Designing a nanobody against mercuric reductase

The target was mercuric reductase from Actinomycetes, possibly a single domain of it: MSTTVKVNGMTCNHCVAHVTEELMELPGVDAVDVTLDPKGTSEVRVTTSAEVSDEALRGAVDEAGNYSVVEIVRS

The starting nanobody, numbered sequentially along its chain, was: QVQLVETGGGLVQPGGSLRLSCTASGFTISDNYMYWVRQAPGKGLEWLSGISKRSGKTSYARSVKGRFTISRDNAKNTLYLQMNSLQPDDTAVYFCVKNSHSKGDSEDYDYWGQGTQVTVSS

Structure prediction before any mutation:
Amino acid sequence: MSTTVKVNGMTCNHCVAHVTEELMELPGVDAVDVTLDPKGTSEVRVTTSAEVSDEALRGAVDEAGNYSVVEIVRS
Amino acid sequence: QVQLVETGGGLVQPGGSLRLSCTASGFTISDNYMYWVRQAPGKGLEWLSGISKRSGKTSYARSVKGRFTISRDNAKNTLYLQMNSLQPDDTAVYFCVKNSHSKGDSEDYDYWGQGTQVTVSS
């Protein structure tokens, strides 16, 4: 299963590191891949083995720091 | 004292492979979030890959997924980056980084190695 979390505010390597760490700690998440856009909306693709709710995804990004989830796209 | 030492860089032809090593001292790599970044000549820093501190789950920048593989050897306290299918635009200084932050950004202080040069040229 694949879910894309679109995130604003990830401007640096430290930011990416924290967001990916928090997402990888969620139950059911197997991998996280990033297309970083430091001046706009970055795309964080989450590969899951079990359903992960929108609230869990938003919570993980919020735990990482001051970032904005602007869209969650399921595929 | 926290130290990170990168090795394994060098000159390689396009399509070639290199394996970078990052030996850590002063901390245990499996207790920390570790990641690789690179800086190409005249460019900013680019995050490449990370590995989670407990489960060893991995993350990649889209630009390197499928070509690069992050891994670690906890017995040797060493982080690796296997780089395959290298192209000239992969030429950069590669750094391993220890993320010491558990929450929020403002108090965080990542530790960096000195970097290792990778040059991809025919």

All structures and binding effects described here came from computation rather than measurement.

The first mutant, S52H+R54H, was predicted to be a weaker binder than the starting design. In the nanobody's CDR2 loop, Ser52 had rested against target Met24, while Arg54 had no lasting contact. With both histidines present, the complex could not be modelled reliably, so the cause was unclear. The starting design remained the current lead.

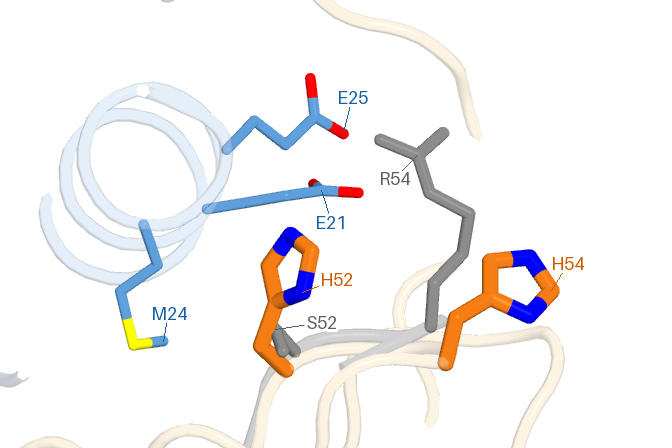
S52H+R54H near target Glu21, Met24 and Glu25, with old side chains in gray, new ones in orange and target residues in blue. Dashes in these pictures mark polar contacts in a single prediction; the discussion ignores those that don't recur across predictions.

With S52Y+H101Y+D108T, binding was expected to be poorer. The small serine beside target Met24 became a bulky ring. In CDR3, His101 had only grazed target His18 and Glu21, and Asp108 had no regular partner. Crowding at position 52 was plausible, but no dependable structure emerged to show it.

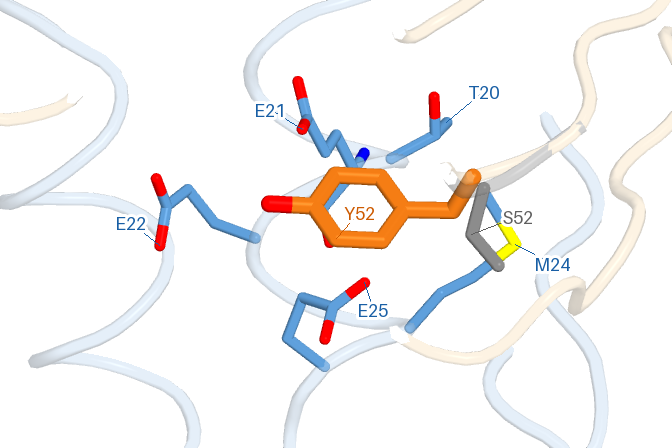
S52Y laid onto the earlier design's pose, with target Thr20, Glu21, Met24 and Glu25.

For K53R+H101L, predicted affinity was similar to that of the current lead. The binder's Lys53 had formed a salt bridge with target Glu21, which arginine only brushed, while Leu101 settled against target His18. Elsewhere, binder Ser52 gained a hydrogen bond to target Glu25 and binder Asn99 lost its bond to His18. Gains and losses may have cancelled, and neither replacement was kept.

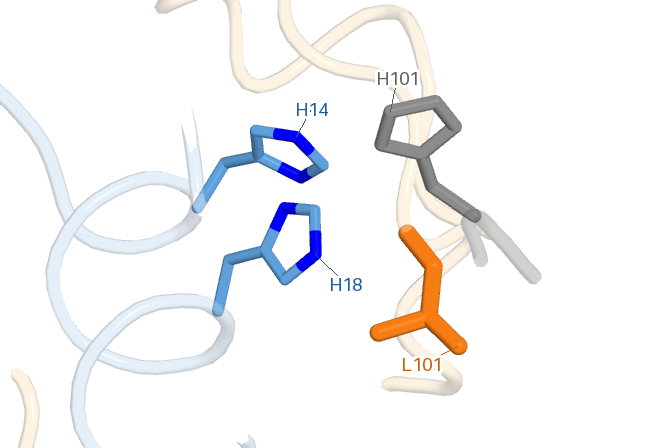
H101L with target His14 and His18.

Y33I weakened predicted affinity. In CDR1, Tyr33 had lain against target Ala17, Glu21 and Met24 and hydrogen bonded to Thr20. The mutant's placement was uncertain, but as a lone replacement it suggested that a short, branched side chain could not cover this helix as a flat ring did.

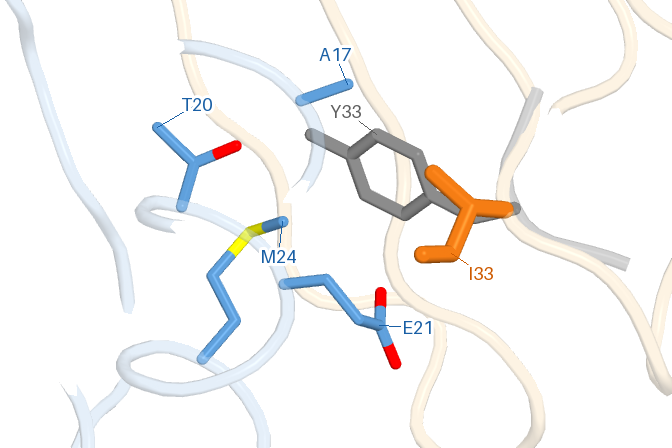
Y33I with target Ala17, Thr20, Glu21 and Met24.

After Y35V, computed affinity was about the same. The binder's Tyr35 had touched target Ala17, whereas valine made no steady contact. Hydrogen bonds to target Asn13, His14 and His18 disappeared, and one formed between binder His101 and target Glu22. The contacts did not explain why this cost so little, and the current lead stayed.

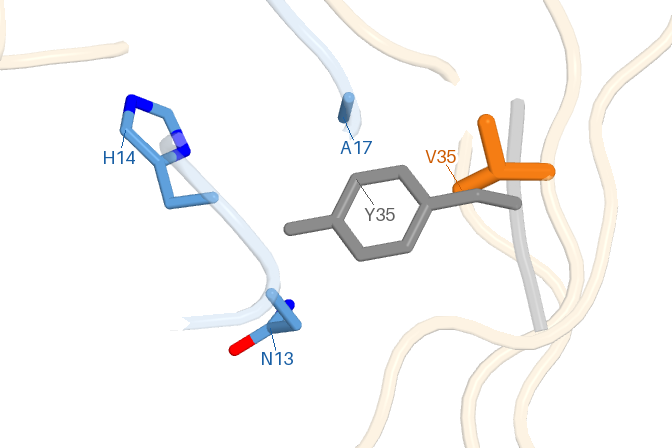
Y35V with target Asn13, His14 and Ala17.

T58M+D108Y was modelled as a weaker binder than the current lead. The binder's Thr58 had shared a backbone hydrogen bond with target Val32, and Asp108 had no stable contact. Methionine can make the same backbone bond, so without a trustworthy model of the complex the loss went unexplained.

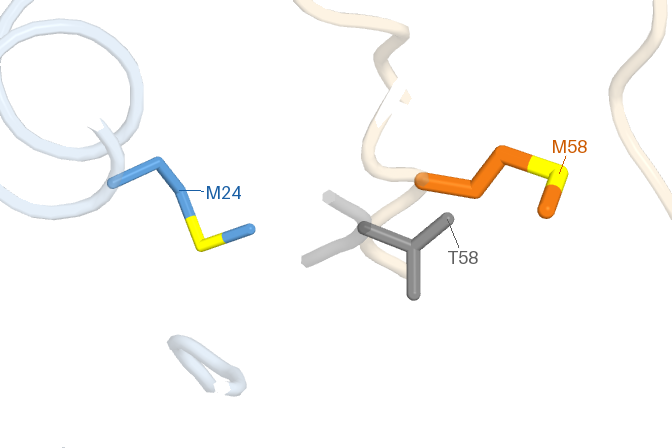
T58M with target Met24.

With Y33P+S52R+T58V, binding was predicted to be poorer, and no clear binding geometry emerged. Proline removed the binder's ring from the target helix, arginine added bulk beside target Met24, and valine altered the residue paired with target Val32. Any of these could have contributed.

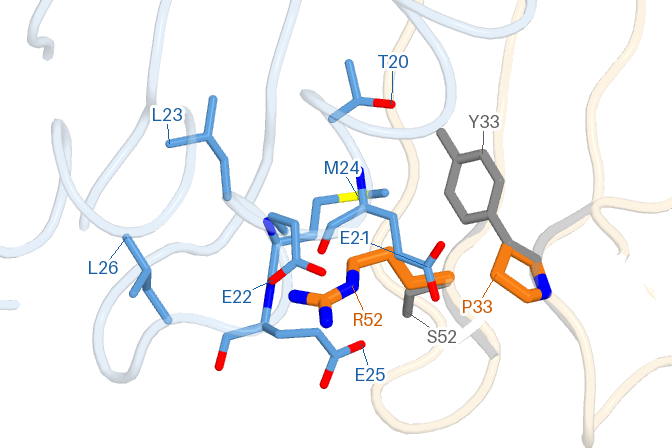
Y33P+S52R laid onto the earlier design's pose, with target residues Thr20 through Leu26.

Mutant Y33K+K103V had lower predicted affinity than the current lead. It gave up both the binder's Tyr33 ring and the charge that let Lys103 form a salt bridge with target Glu63. A lysine at position 33 might have paired with target Glu21, but the model was too uncertain to show any new contacts.

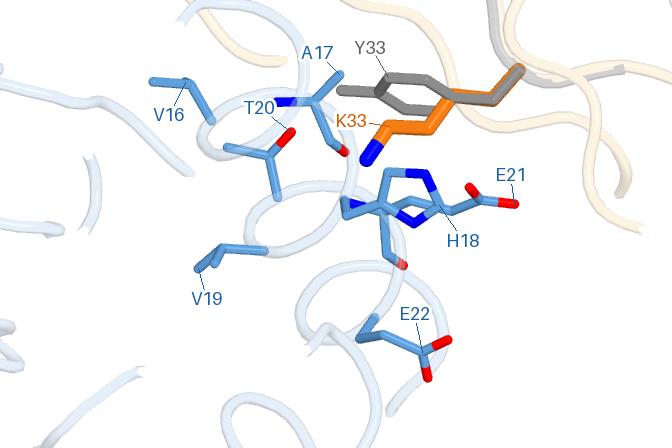
Y33K laid onto the earlier design's pose, with target residues Val16 through Glu22.

K103Y+D105G+D108S reduced computed affinity. These replacements stripped three charges from CDR3, including the lysine paired with target Glu63. Binder Asp105 had only skimmed target His14, Cys15 and Tyr67, and Asp108 had no steady partner. The lost salt bridge was a possible cause, though the mutant could not be placed reliably.

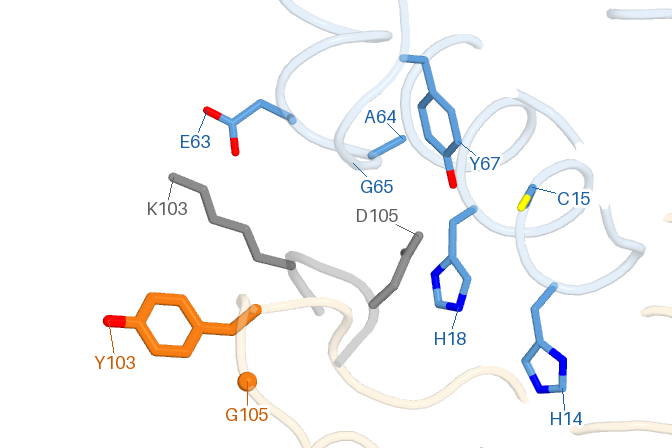
K103Y+D105G with target His14, Cys15, Glu63 and Tyr67.

After Y33F+K53R, predicted affinity was essentially unchanged. Binder Phe33 still covered target Ala17, Thr20 and Glu21 but lacked the hydroxyl that had bonded to Thr20, while Arg53 formed salt bridges with target Glu21 and Glu25. The ring seemed to matter more than its hydroxyl, although arginine may have masked a loss. The pair was not carried forward.

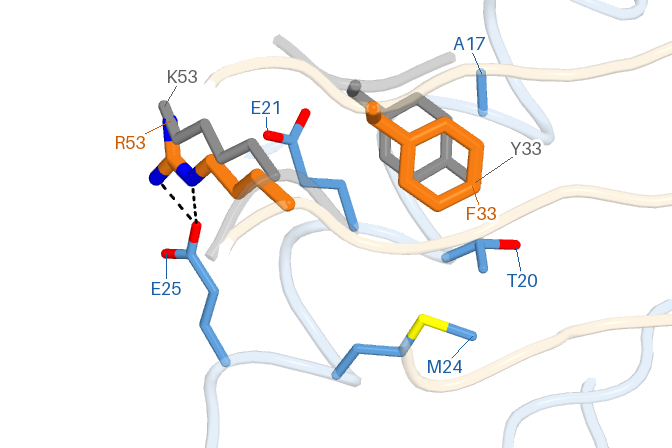
Y33F+K53R with target Ala17, Thr20, Glu21, Met24 and Glu25.

Y33F+S52R+D105G was predicted to be a weaker binder and gave no convincing complex. It removed the binder's hydroxyl near target Thr20, enlarged the side chain beside target Met24 and trimmed a marginal CDR3 contact. Every mutant with a larger residue at position 52 had fared worse, suggesting limited room, though that change was never tested alone.

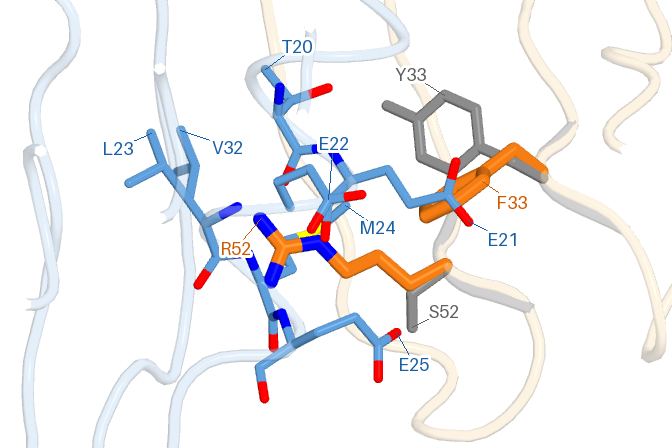
Y33F+S52R laid onto the earlier design's pose, with target Thr20, Glu21, Met24 and Val32.

With N99L, binding was expected to be far better. The binder's Asn99 had hydrogen bonded to target His18, whereas leucine nestled against His14, Ala17, His18 and Glu21. Histidine rings, an alanine methyl and the carbon stem of a glutamate all offer surface for nonpolar packing, and burying it probably outweighed the lost bond. This mutant became the current lead.

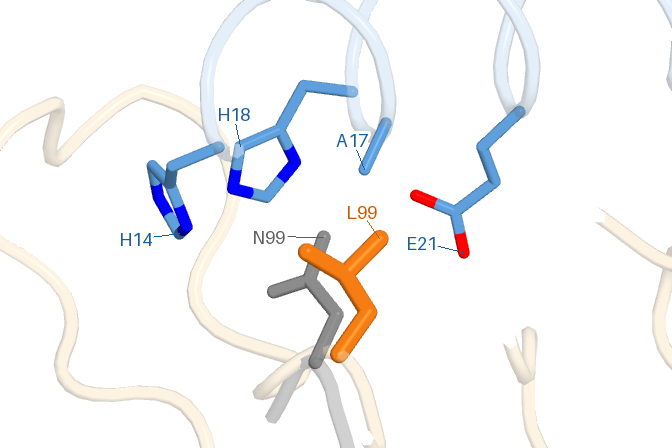
N99L with target His14, Ala17, His18 and Glu21.

For Y33F+L99G+D105Y, predicted affinity was far lower than the current lead's. Glycine removed the binder's new leucine side chain, phenylalanine could not hydrogen bond to target Thr20, and tyrosine replaced an aspartate with no lasting contact. Losing leucine was the likeliest cause, but the effects could not be separated and the structure was uncertain.

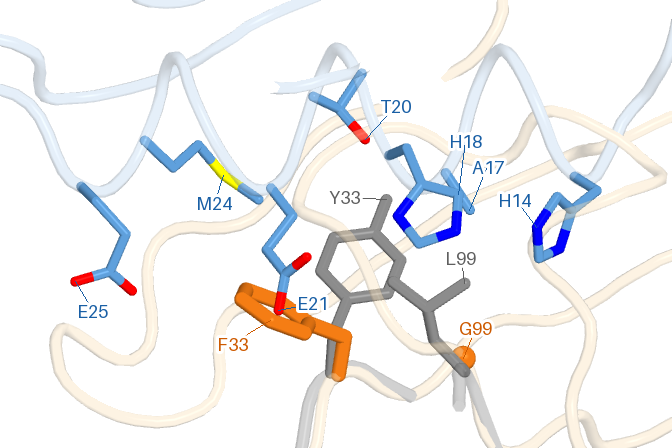
Y33F+L99G laid onto the earlier design's pose, with target His14, Ala17, His18, Thr20 and Glu21.

D105G+D108Y improved predicted affinity. Neither binder aspartate had held a steady contact, and afterwards Gly105 merely brushed target Cys12, His14 and Cys15, while Tyr108 found no regular partner. The gains appeared next door: binder Gly104 made a backbone hydrogen bond with target Ala64, and binder Glu107 met target Asn13. The loop may have settled into a better shape. Both replacements joined the current lead.

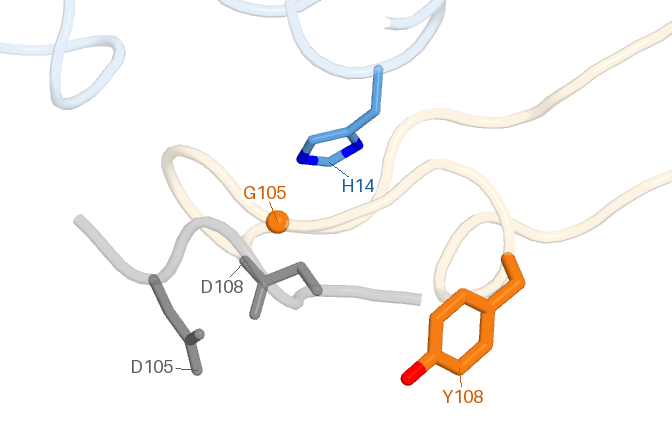
D105G+D108Y near target His14, with the old binder laid onto the new pose.

After G105I, computed affinity was lower. Isoleucine made no lasting contact, the bond from binder Gly104 to target Ala64 vanished, and binder Leu99 and Asp110 stopped packing against target His14. Glycine allows backbone angles that isoleucine resists, which may have helped the loop fit. Gly105 was retained.

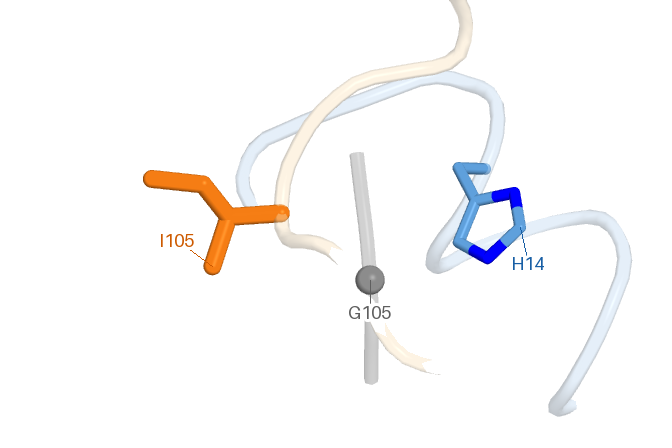
G105I with target His14.

K53R+H101Y+Y109H was predicted to be a far stronger binder and became the current lead. Where binder His101 had grazed target His18, tyrosine lay against His14, His18 and Glu21 and hydrogen bonded to His18 and Glu21. Binder Tyr108 also reached target His14, though some contacts were lost, including binder Leu99's with His18. Arg53 scarcely met target Glu25, and position 109 still had no steady contact. This pointed to Tyr101, whose ring and hydroxyl suit a partly polar patch, but no mutant isolated it, and it had also appeared in the unsuccessful S52Y+H101Y+D108T.

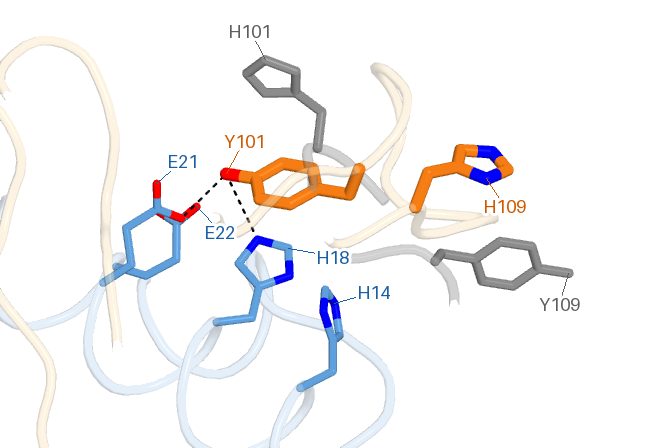
H101Y+Y109H with target His14, His18, Glu21 and Glu22.

With Y35L+K57I+T58Y, binding was expected to be far poorer. Binder Tyr35 had touched target Asn13 and Ala17, Lys57 had hydrogen bonded to the backbone of target Met24 and Val29, and Thr58 had made only glancing contacts. An isoleucine side chain cannot donate those bonds, a possible explanation that the unreliable structure could not confirm. The replacements were dropped.

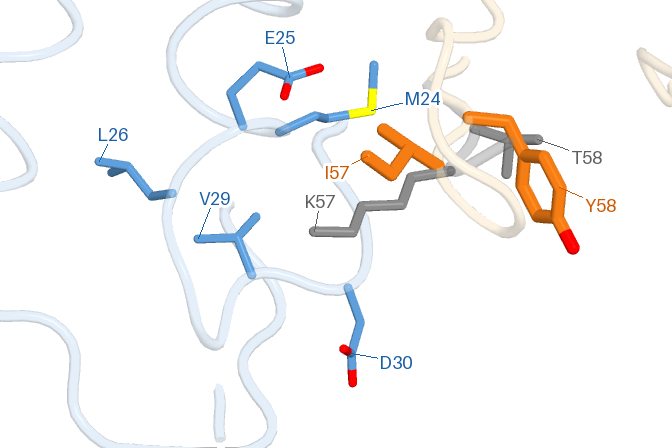
K57I+T58Y laid onto the earlier design's pose, with target Met24, Val29 and Asp30.

Mutant L99Y had far lower predicted affinity than the current lead. Like leucine, tyrosine touched target His14 and Ala17, but it traded contact with Glu21 for packing and a hydrogen bond at His18. Meanwhile, binder Tyr101 lost its own bond to His18 and its packing against His14. The two tyrosines appeared to compete for the same patch, and Leu99 stayed.

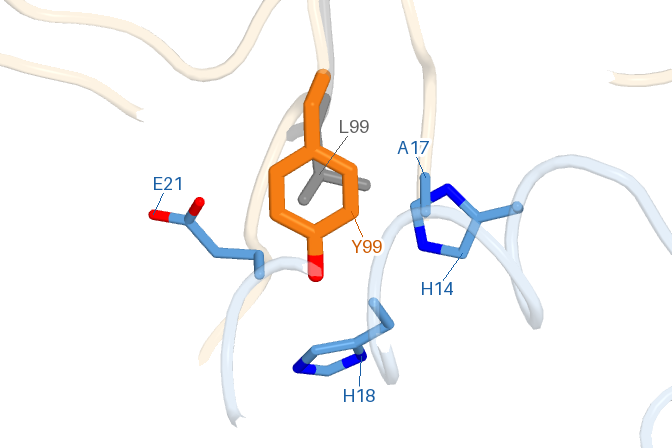
L99Y with target His14, Ala17, His18 and Glu21.

The best design overall carried K53R+N99L+H101Y+D105G+D108Y+Y109H. It was predicted to bind far better than the starting nanobody, and its interface was modelled with confidence.

Its sequence was: QVQLVETGGGLVQPGGSLRLSCTASGFTISDNYMYWVRQAPGKGLEWLSGISRRSGKTSYARSVKGRFTISRDNAKNTLYLQMNSLQPDDTAVYFCVKLSYSKGGSEYHDYWGQGTQVTVSS

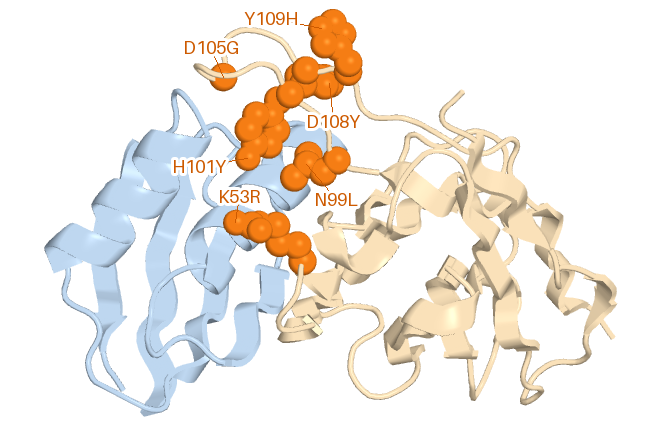
The whole final complex, with the target in pale blue, the binder in pale orange and side chains that differ from the start as orange spheres.

The predictions favored a binder that closely covered the target helix from Asn13 to Met24. The clearest preference was for a medium-sized nonpolar side chain, leucine, at binder position 99, against target His14, Ala17 and Glu21. Position 33 appeared to need an aromatic ring, and position 105 did better with glycine than with isoleucine. Tyrosine at 101, combining packing with hydrogen bonds to target His18 and Glu21, was favored as part of a group of replacements.

Around these, binder Tyr35, Val37, Trp47 and Trp112 gathered at target Asn13, and binder Tyr108 and Asp110 met target His14. Binder Ser59, Tyr60 and Arg62 hydrogen bonded along the backbone of the target strand at Val32 and Val34, flanked by binder Lys57 bonding to the target backbone and Lys65 pairing with target Asp33. The predictions argued against losing the ring at binder position 33 or placing tyrosine at 99. Less certainly, since these changes came only in combinations, they also disfavored enlarging Ser52, shrinking Leu99 to glycine, and replacing Lys57, Thr58 or Lys103.